Reading the interface of a minibinder against a bacterial four helix bundle protein

The binder covers a mostly helical surface of its target, a bacterial four helix bundle protein, where leucine, valine and tyrosine side chains lie among acidic ones.

Target sequence: MIKTFRDLEVYKESYELMIIVHKEVKKLPVYERNDLASQMRRASKSCPSNIAEGWAKRRFEKEFKRHLDAAIGSANEMEVHIETARDLNYWNKNLCEDLLKRYSYLGGKLNNLRNNWKTF

Starting binder, 64 residues: GKENMSKKNQEDLLKMLKAAHKMYAKVIKLRAKYGKNSPEHQEEAAKLKKAGKIIVDFAEEKAQ

Predicted starting complex, target first:
């Protein structure tokens, strides 16, 4: 059933979250354009990109896990950015709560994939 | 909002935001190194949350 990285649930979720983040950062004030907004765009893109790149290298267990660790780090970084947007009143509280739950769950699924991955 | 604020208060707000951004950069590093539930991350995250409240209160007070 998993033929490409696009079939991975972690990829699908990280990609969907990236799209949401790119839409929502447009609501940040102009003085955040080159700071929080830029960091959110970068971190949200890094997550699905690392999943895809790691999948291409999955025969090499250490390389796959290295990319999954980077994706986990990006998901954790996004949680901090979303908490910041919430605490500075930039975003609706319900939006922040939903995104925080989704990124936390994504991080957990990535960690499970990382820890359970075995190659021959 | 911020368009109703004096230039001095806008400059002060930007200084506060720059300091908060340094704090959240530190929070990100501590979270990555020690984990979300570690005392290291939680202590720094609490400082950031307190700073955020101060910044929001300042912005709302000075926007009149």
């Amino acid at each position: 059933m998993i033929k490409t990285f696009r079939d991975l649930e972690v990829y699908k979720e990280s990609y969907e979250l990236m799209i949401i983040v790119h839409k929502e950062v447009k609501k940040l004030p102009v003085y955040e354009r080159n700071d929080l907004a830029s960091q959110m765009r970068r971190a949200s893109k890094s997550c699905p990109s690392n999943i895809a790149e790691g999948w291409a290298k999955r025969r090499f267990e250490k390389e796959f896990k290295r990319h999954l660790d980077a994706a986990i780090g990006s998901a954790n970084e996004m949680e901090v950015h979303i908490e910041t947007a919430r605490d500075l009143n930039y975003w609706n509280k319900n939006l922040c709560e939903d995104l925080l739950k989704r990124y936390s769950y994504l991080g957990g699924k990535l960690n499970n994939l990382r820890n359970n991955w075995k190659t021959f | 909002g911020k368009e109703n604020m004096s230039k001095k208060n806008q400059e002060d707000l930007l200084k506060m935001l720059k300091a908060a951004h340094k704090m959240y950069a530190k929070v990100i590093k501590l979270r990555a190194k020690y984990g979300k539930n570690s005392p290291e991350h939680q202590e720094e995250a609490a400082k950031l949350k307190k700073a955020g409240k101060i910044i929001v209160d300042f912005a709302e007070e000075k926007a009149q």

The binder's first helix reaches from target Tyr31 to the area around target Val80, and its second lies against target Leu88. Each mutant is made from and compared with the template, the best design so far. All structures and binding outcomes here are predicted, not measured.

Q: What happens on changing binder arginine 31 to lysine, in the first helix?

A: Predicted binding is reduced. Arg31 hydrogen bonds to target Asn76, touches Val80 and forms a salt bridge with Glu79. The mutant cannot be placed reliably, but since lysine keeps the charge, arginine's reach or its branched hydrogen bonding group probably matters.

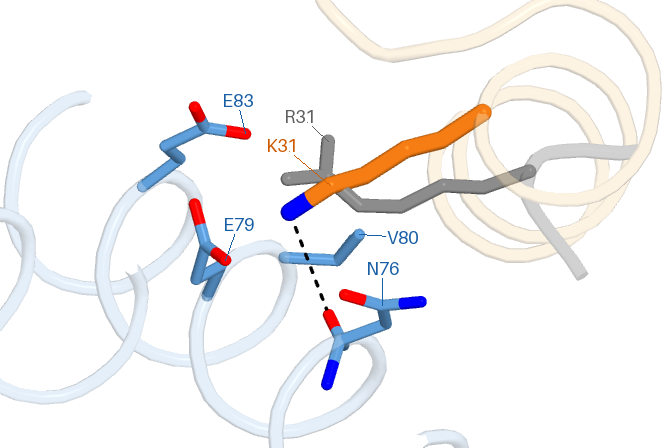
Binder arginine 31 to lysine near target Asn76, Glu79 and Val80, with the old side chain gray, the new one orange and target residues blue. The close-ups each come from a single predicted structure, whose polar contacts are dashed; the description keeps to bonds found in a majority of the models.

Q: How does binder valine 27 to phenylalanine, one turn earlier, fare?

A: This mutant is expected to be a weaker binder. Val27 rests against target Val80, and with phenylalanine no dependable complex emerges. The ring may be too bulky here.

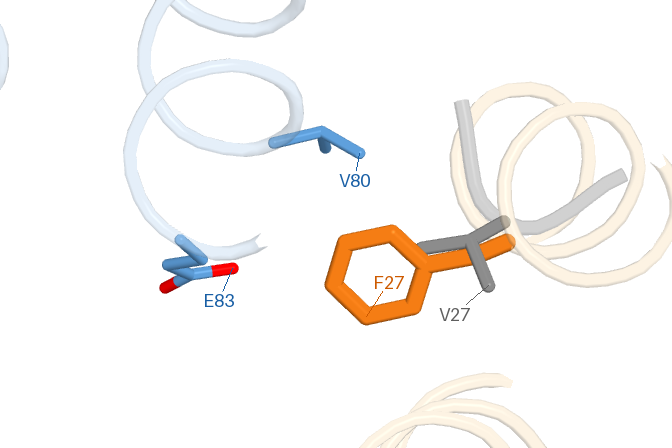
Binder valine 27 to phenylalanine, beside target Val80 and Glu83.

Q: What about binder lysine 36 to asparagine, in a loop, with isoleucine 55 to methionine, in the second helix?

A: The pair reduces predicted binding. It removes the charge that pairs with target Glu79 and reshapes a side chain lying on target Leu88. The mutant's placement is uncertain, and neither mutation can be blamed alone.

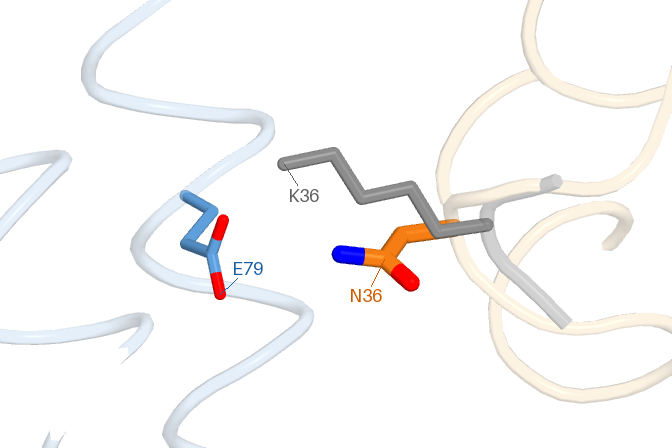
Binder lysine 36 to asparagine, with target Glu79.

Q: What does binder lysine 2 to phenylalanine do in the opening loop?

A: Predicted binding is greatly improved, and this mutant becomes the template. Both side chains contact target Tyr31, but an aromatic ring likely offers it a broader, more rigid nonpolar partner than flexible, charged lysine does.

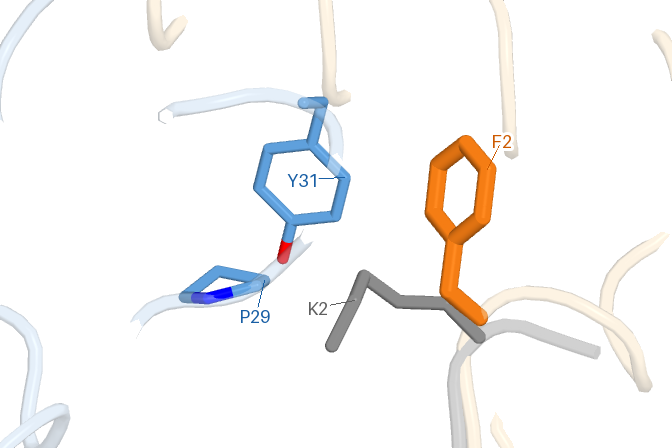
Binder lysine 2 to phenylalanine, near target Pro29 and Tyr31.

Q: What follows from binder histidine 21 to proline, within the first helix?

A: A much weaker binder is expected. His21 lies against target Asp35 in the template, while the mutant finds no convincing fit. Proline lacks a backbone amide hydrogen and probably disrupts the helix.

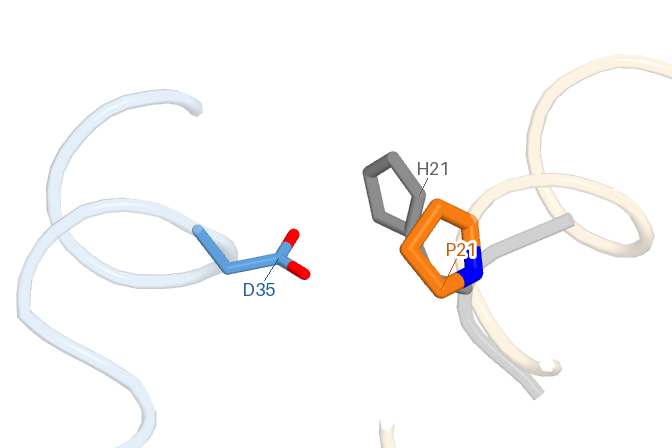
Binder histidine 21 to proline, laid onto the template's pose near target Asp35.

Q: How does binder lysine 49 to glutamate, in the second helix, compare?

A: It reduces predicted binding. Lys49 sits near the positive target Arg86 but forms a salt bridge with target Asp87. Glutamate puts a negative charge beside that aspartate, which likely repels it. Binder Arg31 also loses its hydrogen bond to target Asn76 while gaining contact with Val80.

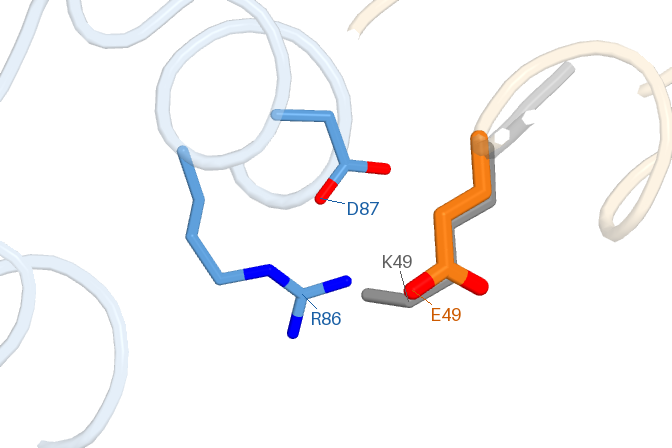
Binder lysine 49 to glutamate, beside target Arg86 and Asp87.

Q: What if both binder helices change, with arginine 31 to methionine and isoleucine 55 to glutamate?

A: Predicted binding is sharply reduced, and no reliable complex is modelled. Methionine cannot reproduce arginine's polar links to target Asn76 and Glu79, and glutamate brings charge where isoleucine meets the nonpolar target Leu88. Either could be responsible.

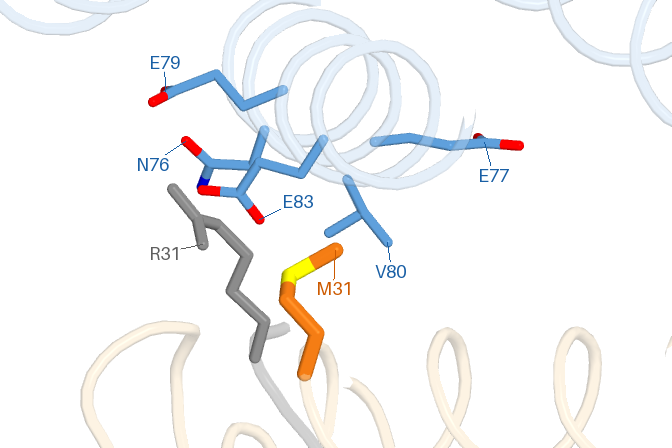
Binder arginine 31 to methionine, near target Asn76, Glu79 and Val80.

Q: And binder leucine 17 to isoleucine, in the first helix, with lysine 36 to serine?

A: This is expected to be a far weaker binder. Ile17 still touches target Tyr31 but no longer Leu88, and Ser36 gives up the salt bridge to target Glu79. Binder Arg31 trades its hydrogen bond to target Asn76 for contact with Val80 and a salt bridge to Glu83, while binder Lys49 loses its bridge to target Asp87. The cost may be spread across the interface.

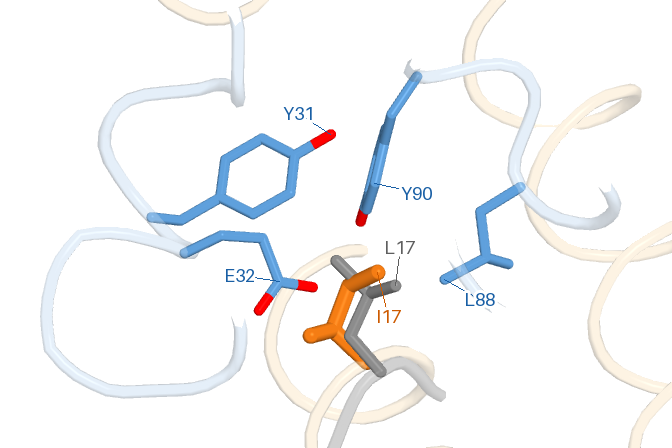
Binder leucine 17 to isoleucine, with target Tyr31 and Leu88.

Q: What comes of binder lysine 49 to histidine?

A: Predicted binding is essentially unchanged, and the template keeps lysine. Histidine touches target Asp87 and hydrogen bonds to it, without lysine's like charge near target Arg86. That apparently offsets the lost salt bridge.

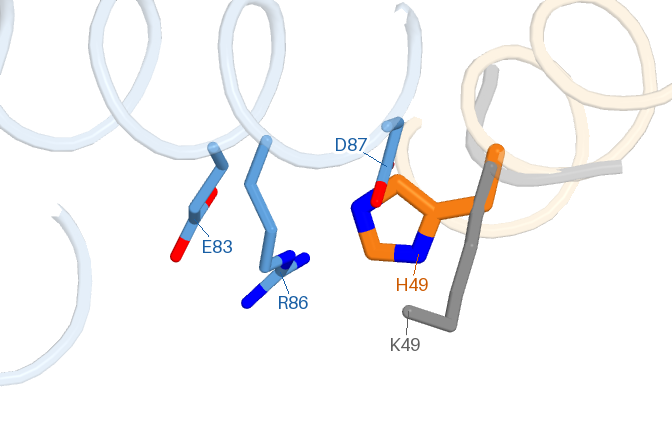
Binder lysine 49 to histidine, near target Glu83, Arg86 and Asp87.

Q: What is the effect of binder leucine 17 to tyrosine?

A: Predicted binding is greatly reduced. Leu17 touches both target Tyr31 and Leu88, and the larger, more polar tyrosine may not fit there, though the mutant's position is too uncertain to show this.

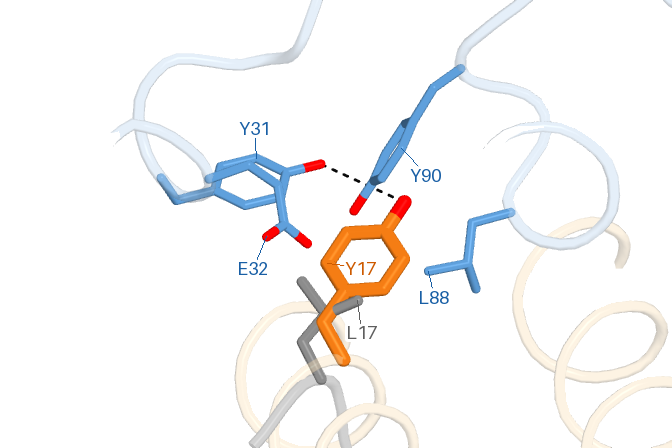
Binder leucine 17 to tyrosine, among target Tyr31, Glu32, Leu88 and Tyr90.

Q: How do binder phenylalanine 2 to tyrosine and arginine 31 to histidine fare together?

A: The mutant is expected to be a much weaker binder, with no trustworthy placement. Tyrosine adds a hydroxyl to the ring that meets target Tyr31, and short, mostly neutral histidine is unlikely to keep the bridge to target Glu79. Their effects cannot be separated.

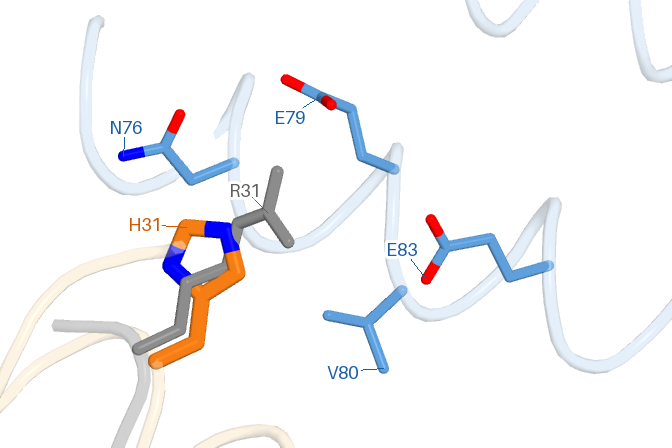
Binder arginine 31 to histidine, beside target Asn76 and Glu79.

Q: What about binder tyrosine 24 to arginine, in the first helix?

A: A much stronger binder is expected, and it becomes the template. Arginine keeps tyrosine's contacts with target Leu36, His81 and Thr84, and adds contact with Val80, a salt bridge to Asp35 and hydrogen bonds to Gln39 and His81. Its long stem and charged tip seem to suit this mixed patch, although binder Leu17 loses touch with target Leu88.

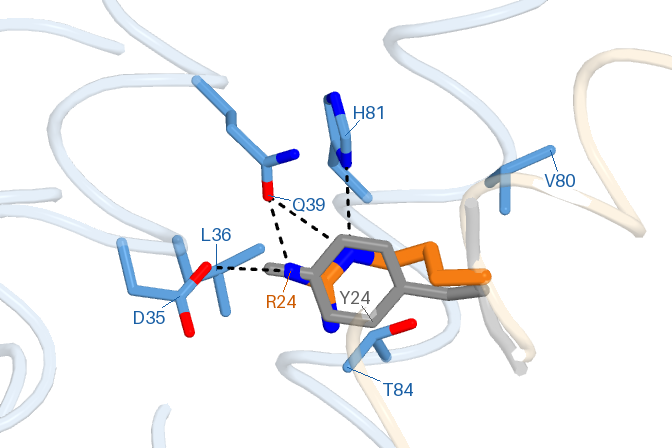
Binder tyrosine 24 to arginine, among target Asp35, Leu36, Gln39, His81 and Thr84.

Q: Where do binder arginine 24 to valine and arginine 31 to tyrosine lead?

A: They greatly reduce predicted binding, leaving the binder without a clear position. The charges that pair with target Asp35 and Glu79 disappear together, so each mutation's share is unknown.

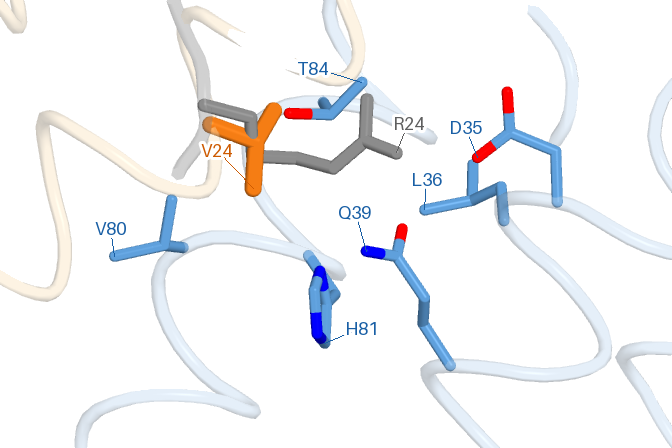
Binder arginine 24 to valine, laid onto the template's pose near target Asp35 and His81.

Q: What does binder isoleucine 28 to lysine do in the first helix?

A: Predicted binding is steeply reduced. Lysine keeps the contacts with target Glu77 and Val80 and even forms a salt bridge to Glu77, but binder Arg24 loses its packing and hydrogen bond with target His81. The new charge may unsettle that arginine, one turn away.

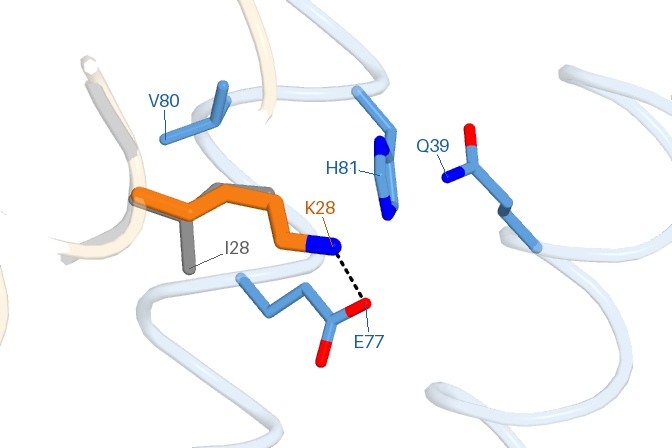
Binder isoleucine 28 to lysine, near target Glu77, Val80 and His81.

Q: How about binder arginine 24 to leucine with glycine 52 to alanine, the latter in the second helix?

A: Predicted binding is improved, and both mutations enter the template. Leu24 gives up arginine's polar links but rests on target Val80, His81 and Thr84. Ala52 settles against target Asp87 and Leu88, which glycine only grazes. Binder Leu17 regains target Leu88, and binder His21 moves its hydrogen bond from target Asp35 to Glu32 and meets Leu36. Closer packing and alanine's preference for helices may contribute, but neither mutation is tested alone.

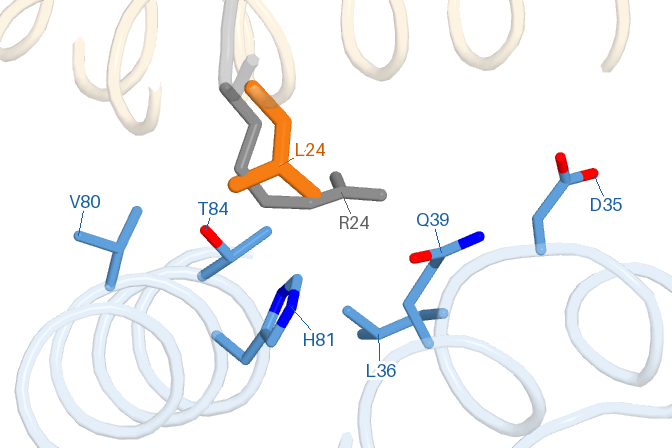
Binder arginine 24 to leucine, with target Val80, His81 and Thr84.

Q: What results from binder arginine 31 to threonine with lysine 49 to tyrosine?

A: This mutant is expected to be a far weaker binder, and its arrangement on the target is unresolved. Neither new residue can make the old salt bridges to target Glu79 and Asp87, a plausible joint cause.

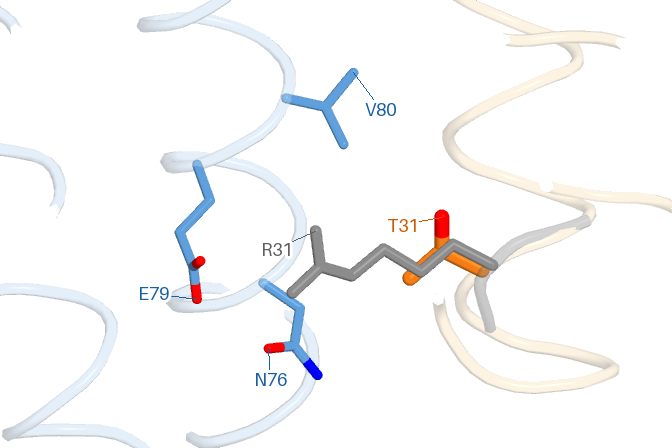
Binder arginine 31 to threonine, laid onto the template's pose near target Asn76, Glu79 and Val80.

The best design carries lysine 2 to phenylalanine, tyrosine 24 to leucine and glycine 52 to alanine. Its interface is modelled with confidence, and its predicted binding is greatly improved over the start.

Final binder: GFENMSKKNQEDLLKMLKAAHKMLAKVIKLRAKYGKNSPEHQEEAAKLKKAAKIIVDFAEEKAQ

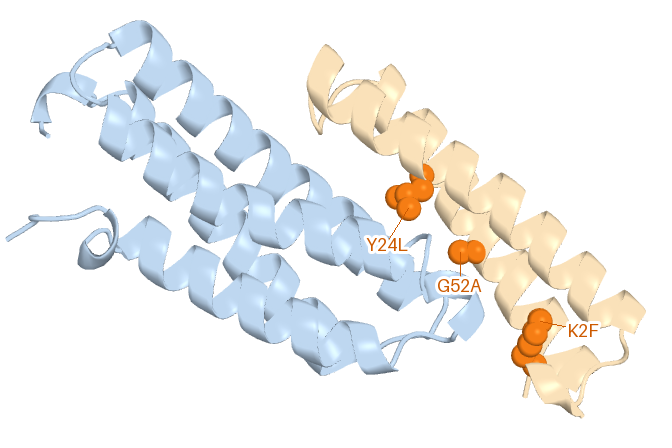
The final complex, with the target pale blue, the binder pale orange and side chains that differ from the start as orange spheres.

The predictions favor a nonpolar binder face with well placed polar groups. Binder Phe2, Leu14 and Leu17 cover target Tyr31; binder Leu24, Val27 and Ile28 cover target Val80; and binder Leu17, Ala52, Ile55 and Val56 surround target Leu88. At binder position 24, arginine outperforms tyrosine, and leucine paired with Ala52 does better still. The favored polar partners are binder His21 for target Glu32, binder Arg31 for target Asn76 and Glu79, and lysine or histidine at binder position 49 for target Asp87.

In the binder, the predictions argue against replacing Arg31, and against tyrosine at 17, proline at 21, phenylalanine at 27, glutamate at 49 and, at least alongside Arg24, lysine at 28.